# A nanobody against a Fontibacillus panacisegetis arylsulfatase

The target arylsulfatase sequence, possibly a single domain of the enzyme: MKYYPGPEGFHHYVTFNAKLSHRIEADFYRNSIDQEGTIVAHGGKFGGWALYVQNNRLVYHSNNIGEQHYLVVSSEELPVGPVIVRFDYDAKEQTGKLLINNRHVGTGAILKAAAIVEPGVFSIGKSAHTAVSDQYDTPFAFSGVLKEVRLTIPEFVRDLAAEAAIELAAD

The starting nanobody: QVQLQESGGGLVQPGGSLRLSCAASGDIVSKYNLGWYRQSPGKQRELVATINKRGKPAHVYSVKGRFTISRENAKNAWYLQMNSLKPEDTGVYYCHAYLQGRSRSWGQGTQVTVSS

Folding the sequences together gives this model.
Amino acid sequence: MKYYPGPEGFHHYVTFNAKLSHRIEADFYRNSIDQEGTIVAHGGKFGGWALYVQNNRLVYHSNNIGEQHYLVVSSEELPVGPVIVRFDYDAKEQTGKLLINNRHVGTGAILKAAAIVEPGVFSIGKSAHTAVSDQYDTPFAFSGVLKEVRLTIPEFVRDLAAEAAIELAAD
Amino acid sequence: QVQLQESGGGLVQPGGSLRLSCAASGDIVSKYNLGWYRQSPGKQRELVATINKRGKPAHVYSVKGRFTISRENAKNAWYLQMNSLKPEDTGVYYCHAYLQGRSRSWGQGTQVTVSS
């Protein structure tokens, strides 16, 4: 599923179970390391998740019902210019992984993935209403150029390993 | 502009405890989100813990339950209490101060070594 920055206060209806394995990808551009903000967020202070840039780090925050909070932070800084970022959740291992330009840059446990997300509170390029994380104040609008956000949910996805192998064989 | 200085590092055995302190040269603590980062050899700095301007802490999972961040606004200082230390906690620890949309400051670092 592909998403783009939209008008302020517009919410995409998004349904998925964050306890399942999933992937979040985003393409954006910055001309300064000081450009930061929310890439994509779902839910708010009472439960949800957010992928954002802060202090020149990529961050994923999982908030289970306002009680359990899990932070996965990149061990490397983001480059200026065009960049592709990714978050992978492995439900079997209960771990989240961060990648910057296909380089693995962070791993963290997410033992209580966000299962309850407020319907209709899904934001691209900002955090609408309340913040998922205590570490920023809303809207925390992304001050670079956000091009695209992609959400892959395994229940609706073909075998990605088989598709990747087909693509490599074609080359 | 703002100068930060860590103290309290050292050599400790596995299972031991240390308390890191950060002192700031300006009146920043009450307005800022405060934090601790660490850097292991051959790696970049990584977040350990933060405490926001409203006093709400957050810890990365690998230290949750063992480390506790705190702030003392009256002394313009914040702390990291490190208990049940492990060899993988070895590194240089940096204090950090952040004002969203404005500024960030880093300390010079203090060495923590966990070794038997």

Residues are numbered sequentially along each chain, not by an antibody scheme. Every structure and binding effect here is predicted, and none is measured.

The site spans strands and loops. The nanobody's framework lies against target Arg57, Val73, Glu76 and Ala109. Its CDR2 faces an acidic loop carrying Asp134, Gln135 and Asp137, while CDR3 reaches Asp34, Glu36, Asn55 and Phe140. Each trial modifies the template, the best design so far, and is judged against it.

## Trial 1: p.Tyr98Lys + p.Gln100Tyr

When p.Tyr98Lys + p.Gln100Tyr is applied, predicted binding weakens. In the template, binder Tyr98 hydrogen-bonds to target Glu36 and rests against Gln54 and Asn55. Binder Gln100 bonds to the backbone of target Asp137 and lies against Phe140. The variant has no reliable placement, so the effect of exchanging these side chains cannot be traced to contacts.

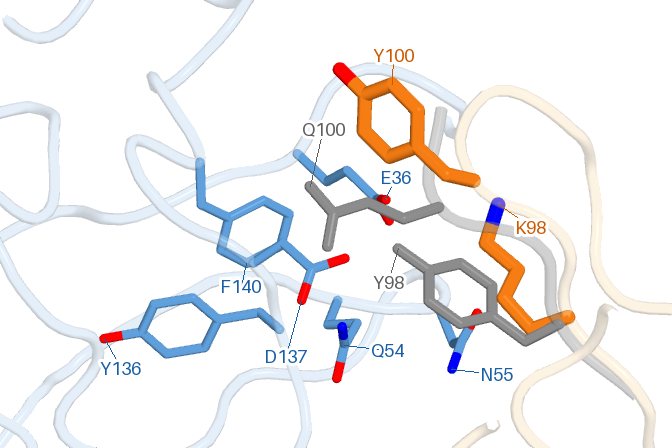
The p.Tyr98Lys + p.Gln100Tyr variant laid onto the template's pose near target Glu36, Asn55 and Phe140, with old side chains gray, new ones orange and target residues blue. These views use one predicted model apiece and draw its polar contacts as dashes; a bond that most other predictions lack is treated as absent in the text.

## Trial 2: p.Tyr98Leu + p.Arg104Gln

Under p.Tyr98Leu + p.Arg104Gln, modelled binding is worse. Leucine cannot hydrogen-bond to target Glu36, and neutral glutamine cannot reproduce binder Arg104's salt bridges to Asp34 and Glu36. The pose becomes uncertain, plausibly because these acids lose their partners.

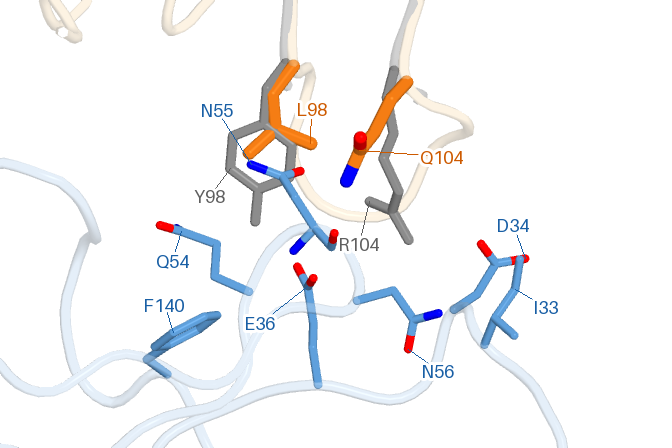
The p.Tyr98Leu + p.Arg104Gln variant overlaid on the template's pose, near target Asp34, Glu36 and Asn55.

## Trial 3: p.Tyr98His + p.Arg104Lys

With p.Tyr98His + p.Arg104Lys, expected binding declines. A ring and a positive charge are retained, but histidine is shorter than tyrosine, and lysine lacks arginine's broad guanidinium. No dependable complex emerges, suggesting that geometry matters around target Asp34 and Glu36.

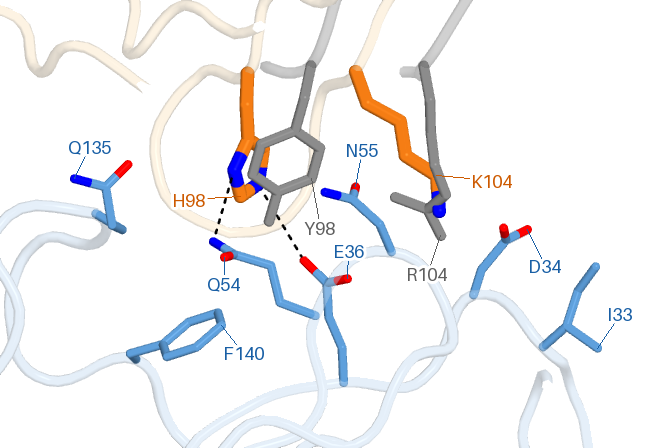
The p.Tyr98His + p.Arg104Lys mutations beside target Asp34, Glu36 and Asn55.

## Trial 4: p.Arg54Ile + p.Tyr98Lys

Placing p.Arg54Ile + p.Tyr98Lys on the binder lowers predicted binding. Isoleucine cannot make binder Arg54's salt bridge to target Asp137, and lysine again removes the ring beside Glu36. Either loss could explain the unresolved pose. The starting design remains the template.

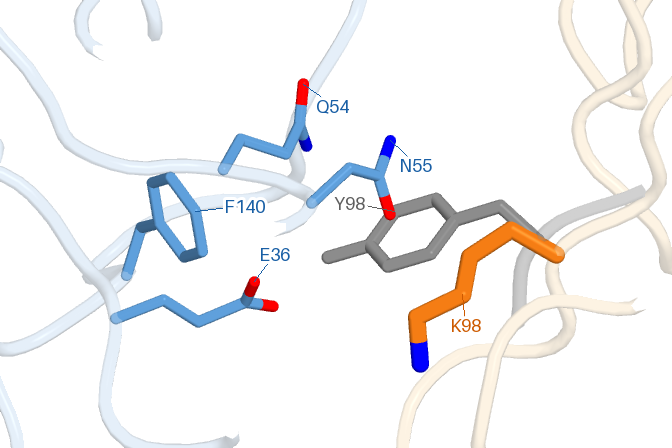
The p.Tyr98Lys mutation overlaid on the template's pose, near target Glu36, Gln54 and Asn55.

## Trial 5: p.Asn52Ser + p.Ala58Leu + p.Tyr98Gln

When p.Asn52Ser + p.Ala58Leu + p.Tyr98Gln is applied, binding should strengthen greatly. In CDR2, Asn52 bonds to the backbone of target Asp134, whereas the smaller Ser52 both bonds to that residue and nestles against it. Binder Ala58 only grazes target Gln135, but Leu58 reaches His61, Leu71 and Gln135, apparently covering surface that a methyl group leaves open.

In CDR3, Gln98 gives up the ring's packing but hydrogen-bonds to both target Glu36 and Asn55, as suits an amide that can donate and accept. Binder Arg54 also gains a salt bridge and a backbone bond to target Asp134, and binder Gln100 now touches target Tyr136. The three mutations share the credit, and all enter the new template.

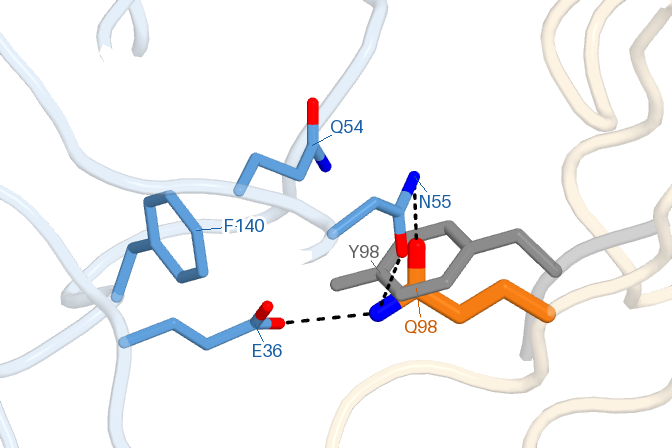
The p.Tyr98Gln mutation among target Glu36, Gln54, Asn55 and Phe140.

## Trial 6: p.Ser52Thr + p.Leu58Val

Under p.Ser52Thr + p.Leu58Val, computed binding is far worse, and the pose is uncertain. Threonine keeps the hydroxyl, but its extra methyl may crowd target Asp134. Valine stays hydrophobic but may fall short of target His61 and Leu71.

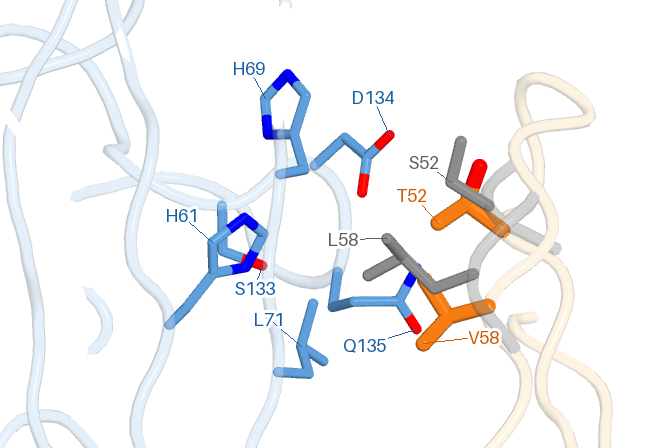
The p.Ser52Thr + p.Leu58Val mutations near target His61, Leu71, Asp134 and Gln135.

## Trial 7: p.Arg54Ser + p.Lys56Phe + p.Gln100Pro

With p.Arg54Ser + p.Lys56Phe + p.Gln100Pro, predicted binding weakens sharply. Serine cannot replace the salt bridges to target Asp134 and Asp137. Phenylalanine puts a nonpolar ring where binder Lys56 lies against Asp134, and proline constrains CDR3 while removing its amide. With no credible pose, the causes cannot be separated.

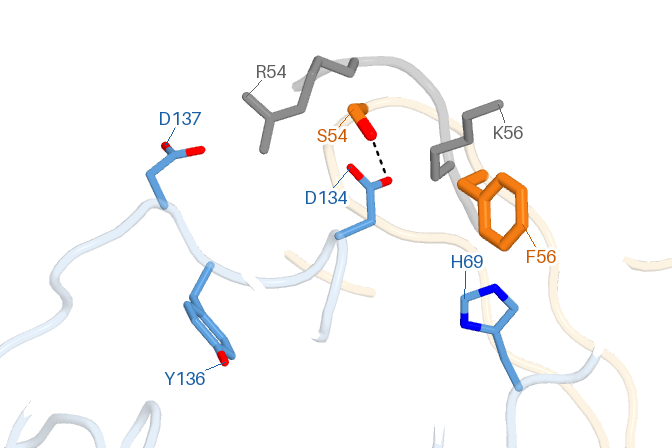
The p.Arg54Ser + p.Lys56Phe mutations near target Asp134, Tyr136 and Asp137.

## Trial 8: p.Ser52Tyr + p.Arg54Tyr + p.Gln100Tyr

On the binder, p.Ser52Tyr + p.Arg54Tyr + p.Gln100Tyr brings expected binding far below the template's. Three bulky rings replace side chains that hydrogen-bond to target Asp134 and Asp137. Crowding and lost charge may both underlie the unsettled complex.

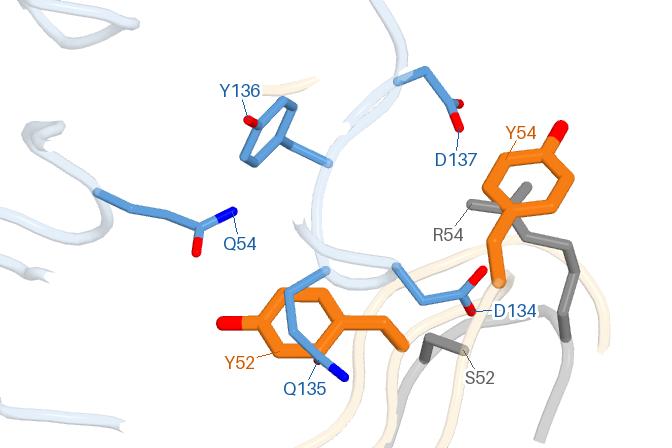
The p.Ser52Tyr + p.Arg54Tyr mutations overlaid on the template's pose, near target Asp134, Gln135 and Asp137.

## Trial 9: p.Thr50Asp + p.Lys53Arg + p.Gln100Arg

When p.Thr50Asp + p.Lys53Arg + p.Gln100Arg is applied, binding should weaken greatly, and no firm pose is found. Binder Thr50 bonds to target Gln135, and an aspartate there brings negative charge toward an acidic loop. Arginine could in principle preserve binder Lys53's salt bridge to Asp137, but the added positive charge at position 100 does not rescue the combination.

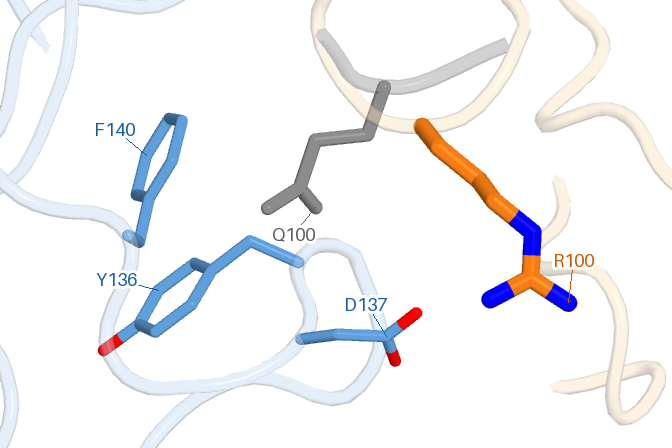
The p.Gln100Arg mutation overlaid on the template's pose, beside target Tyr136, Asp137 and Phe140.

## Trial 10: p.Ile51Asn + p.Arg54Asn + p.Gln100Phe

Under p.Ile51Asn + p.Arg54Asn + p.Gln100Phe, modelled binding is much worse, with no trustworthy placement. Binder Ile51 scarcely meets the target, so its replacement may act through the nanobody's fold. Asn54 lacks arginine's charge, and Phe100, though suited to target Tyr136 and Phe140, has no side-chain donor for the Asp137 backbone.

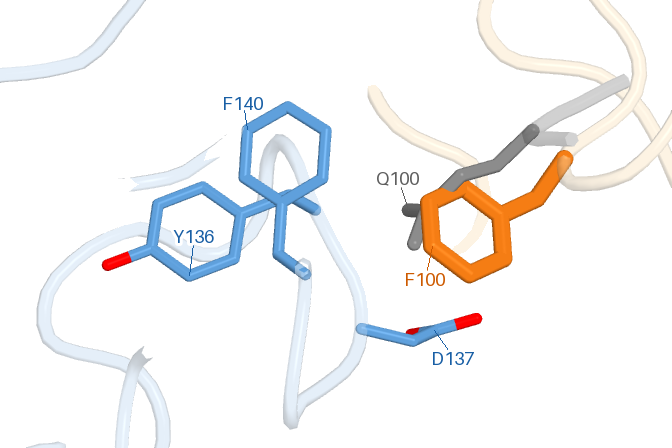
The p.Gln100Phe mutation overlaid on the template's pose, beside target Tyr136, Asp137 and Phe140.

## Trial 11: p.Thr50Tyr + p.Lys56Arg

With p.Thr50Tyr + p.Lys56Arg, predicted binding falls steeply. The pair retains a hydroxyl and a positive charge but enlarges the side chains that meet target Gln135 and Asp134, respectively. The pose is indeterminate, so crowding is only a possible explanation.

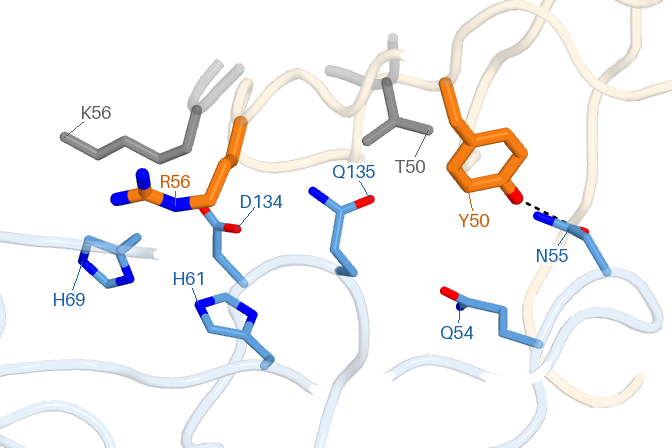
The p.Thr50Tyr + p.Lys56Arg mutations near target His61, His69, Asp134 and Gln135.

## Trial 12: p.Arg54Lys + p.Lys56Phe + p.Gln100Lys

Placing p.Arg54Lys + p.Lys56Phe + p.Gln100Lys on the binder greatly lowers computed binding and leaves its position unclear. Lysine may not span target Asp134 and Asp137 as arginine does. The ring beside Asp134 and the lost amide near the Asp137 backbone are equally possible causes.

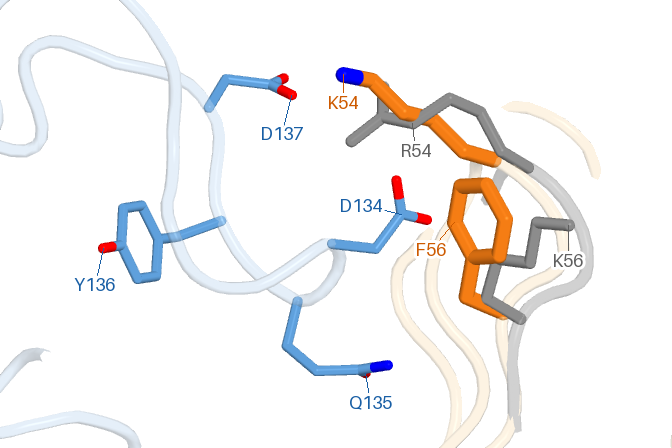
The p.Arg54Lys + p.Lys56Phe mutations overlaid on the template's pose, near target Asp134, Gln135 and Asp137.

## Trial 13: p.Ser52Met + p.Leu58Glu + p.Gln98Glu

When p.Ser52Met + p.Leu58Glu + p.Gln98Glu is applied, binding should weaken substantially, and no convincing complex forms. Methionine removes the hydroxyl beside target Asp134, and Glu58 sets a charge against hydrophobic target Leu71. Binder Glu98 keeps glutamine's shape but probably repels target Glu36.

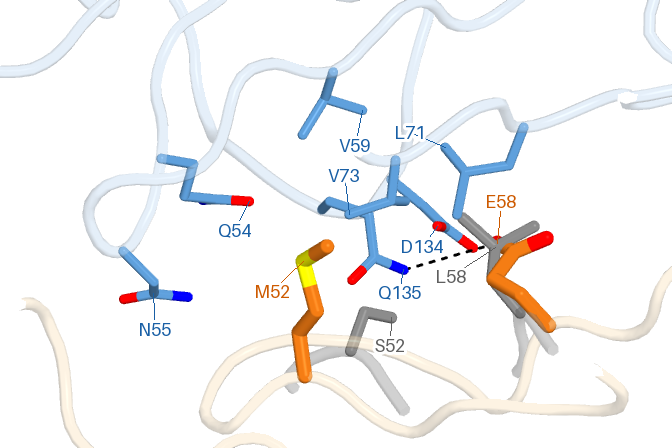
The p.Ser52Met + p.Leu58Glu mutations near target Leu71, Val73, Asp134 and Gln135.

## Trial 14: p.Arg54Leu + p.Gln100Val

Under p.Arg54Leu + p.Gln100Val, expected binding is far worse. Neither hydrocarbon side chain can supply the salt bridges and hydrogen bonds that the template makes with target Asp134 and Asp137, which may be why the pose is poorly defined.

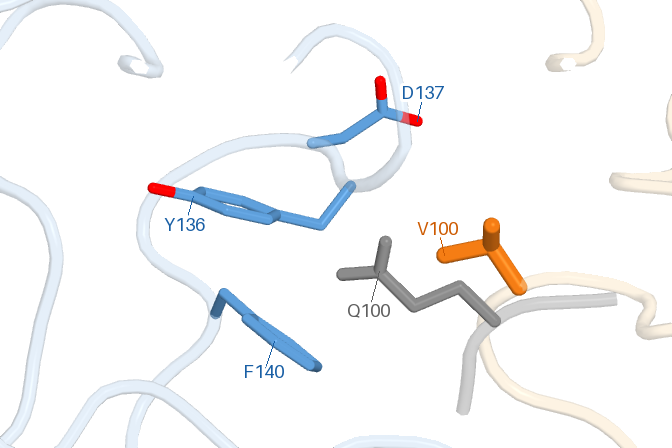
The p.Gln100Val mutation overlaid on the template's pose, beside target Tyr136, Asp137 and Phe140.

## Trial 15: p.Thr50Asn + p.His96Gln + p.Gln100Leu

With p.Thr50Asn + p.His96Gln + p.Gln100Leu, predicted binding drops sharply, leaving no reliable pose. Asparagine changes the shape of the group facing target Gln135, while binder His96 only brushes target Asn55 in the template. Leucine approximates glutamine's size but lacks its donor for the Asp137 backbone. The design from trial 5 remains the template.

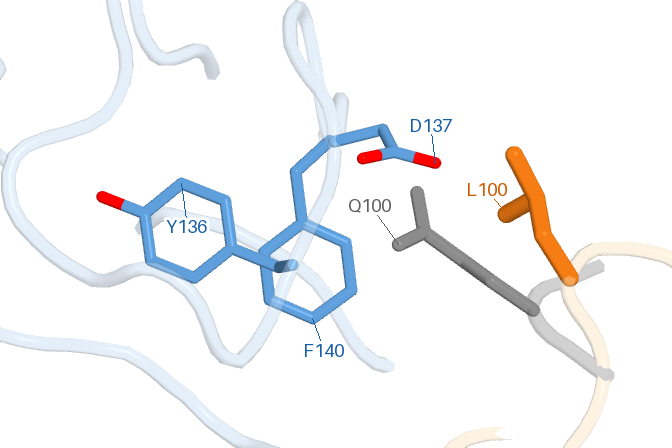
The p.Gln100Leu mutation overlaid on the template's pose, beside target Tyr136, Asp137 and Phe140.

## Trial 16: p.Leu34Met + p.Lys56Asn

On the binder, p.Leu34Met + p.Lys56Asn raises predicted binding far above the template's. Asn56 preserves lysine's packing against target Asp134 and its backbone bond to Gln135, and adds a hydrogen bond to Asp134. A short amide may fit here better than a long, flexible cation. Binder Ser52 gains a backbone bond to Gln135, while binder Leu58 loses touch with target His61.

Neither leucine nor methionine at binder position 34, in CDR1, steadily contacts the target. An indirect effect remains possible, so the gain belongs to the pair, and both are kept.

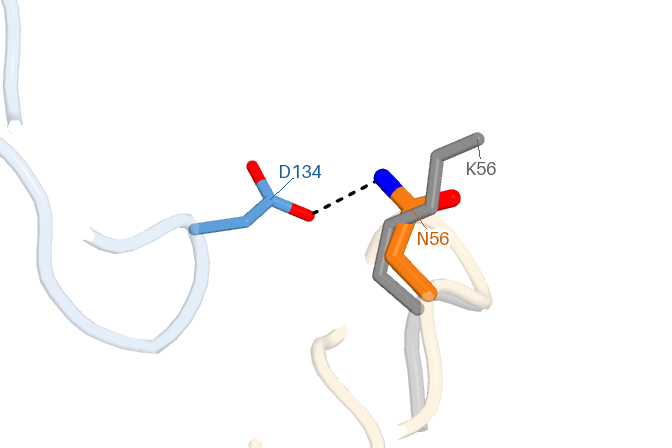
The p.Lys56Asn mutation beside target Asp134.

## The final design

The best design overall carries p.Leu34Met + p.Asn52Ser + p.Lys56Asn + p.Ala58Leu + p.Tyr98Gln. Its interface is modelled with confidence, and it is predicted to bind far better than the starting nanobody.

Its sequence: QVQLQESGGGLVQPGGSLRLSCAASGDIVSKYNMGWYRQSPGKQRELVATISKRGNPLHVYSVKGRFTISRENAKNAWYLQMNSLKPEDTGVYYCHAQLQGRSRSWGQGTQVTVSS

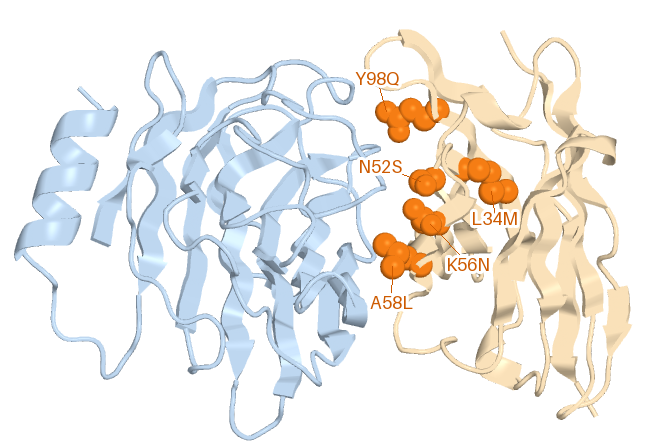
The whole final complex, with the target pale blue, the binder pale orange and side chains that differ from the start as orange spheres.

## What this target wants from a binder

The predictions favor a closely fitted polar surface around the target loop from Asp134 to Asp137. Compact hydrogen-bonding side chains at binder Thr50, Ser52 and Asn56 meet Asp134 and Gln135, while binder Lys53 and Arg54 supply the salt bridges. Beside them, hydrophobic Leu58 covers target His69, Leu71 and Gln135.

In CDR3, the favored residues are neutral amides at 98 and 100, bonding to target Glu36 and the Asp137 backbone, and arginine at 104, pairing with Glu36. Binder Tyr37 and His96 bond to target Asn55, and the framework from Gln44 to Leu47 extends the interface across target Arg57, Val73 and Ser75 to Glu77.

The predictions disfavor bulk at binder positions 50, 52 and 56, acids at 50, 58 and 98, and replacement of Arg54, Gln100 or Arg104. Because every mutation comes in combination, these cautions are inferences from patterns rather than verdicts on single residues.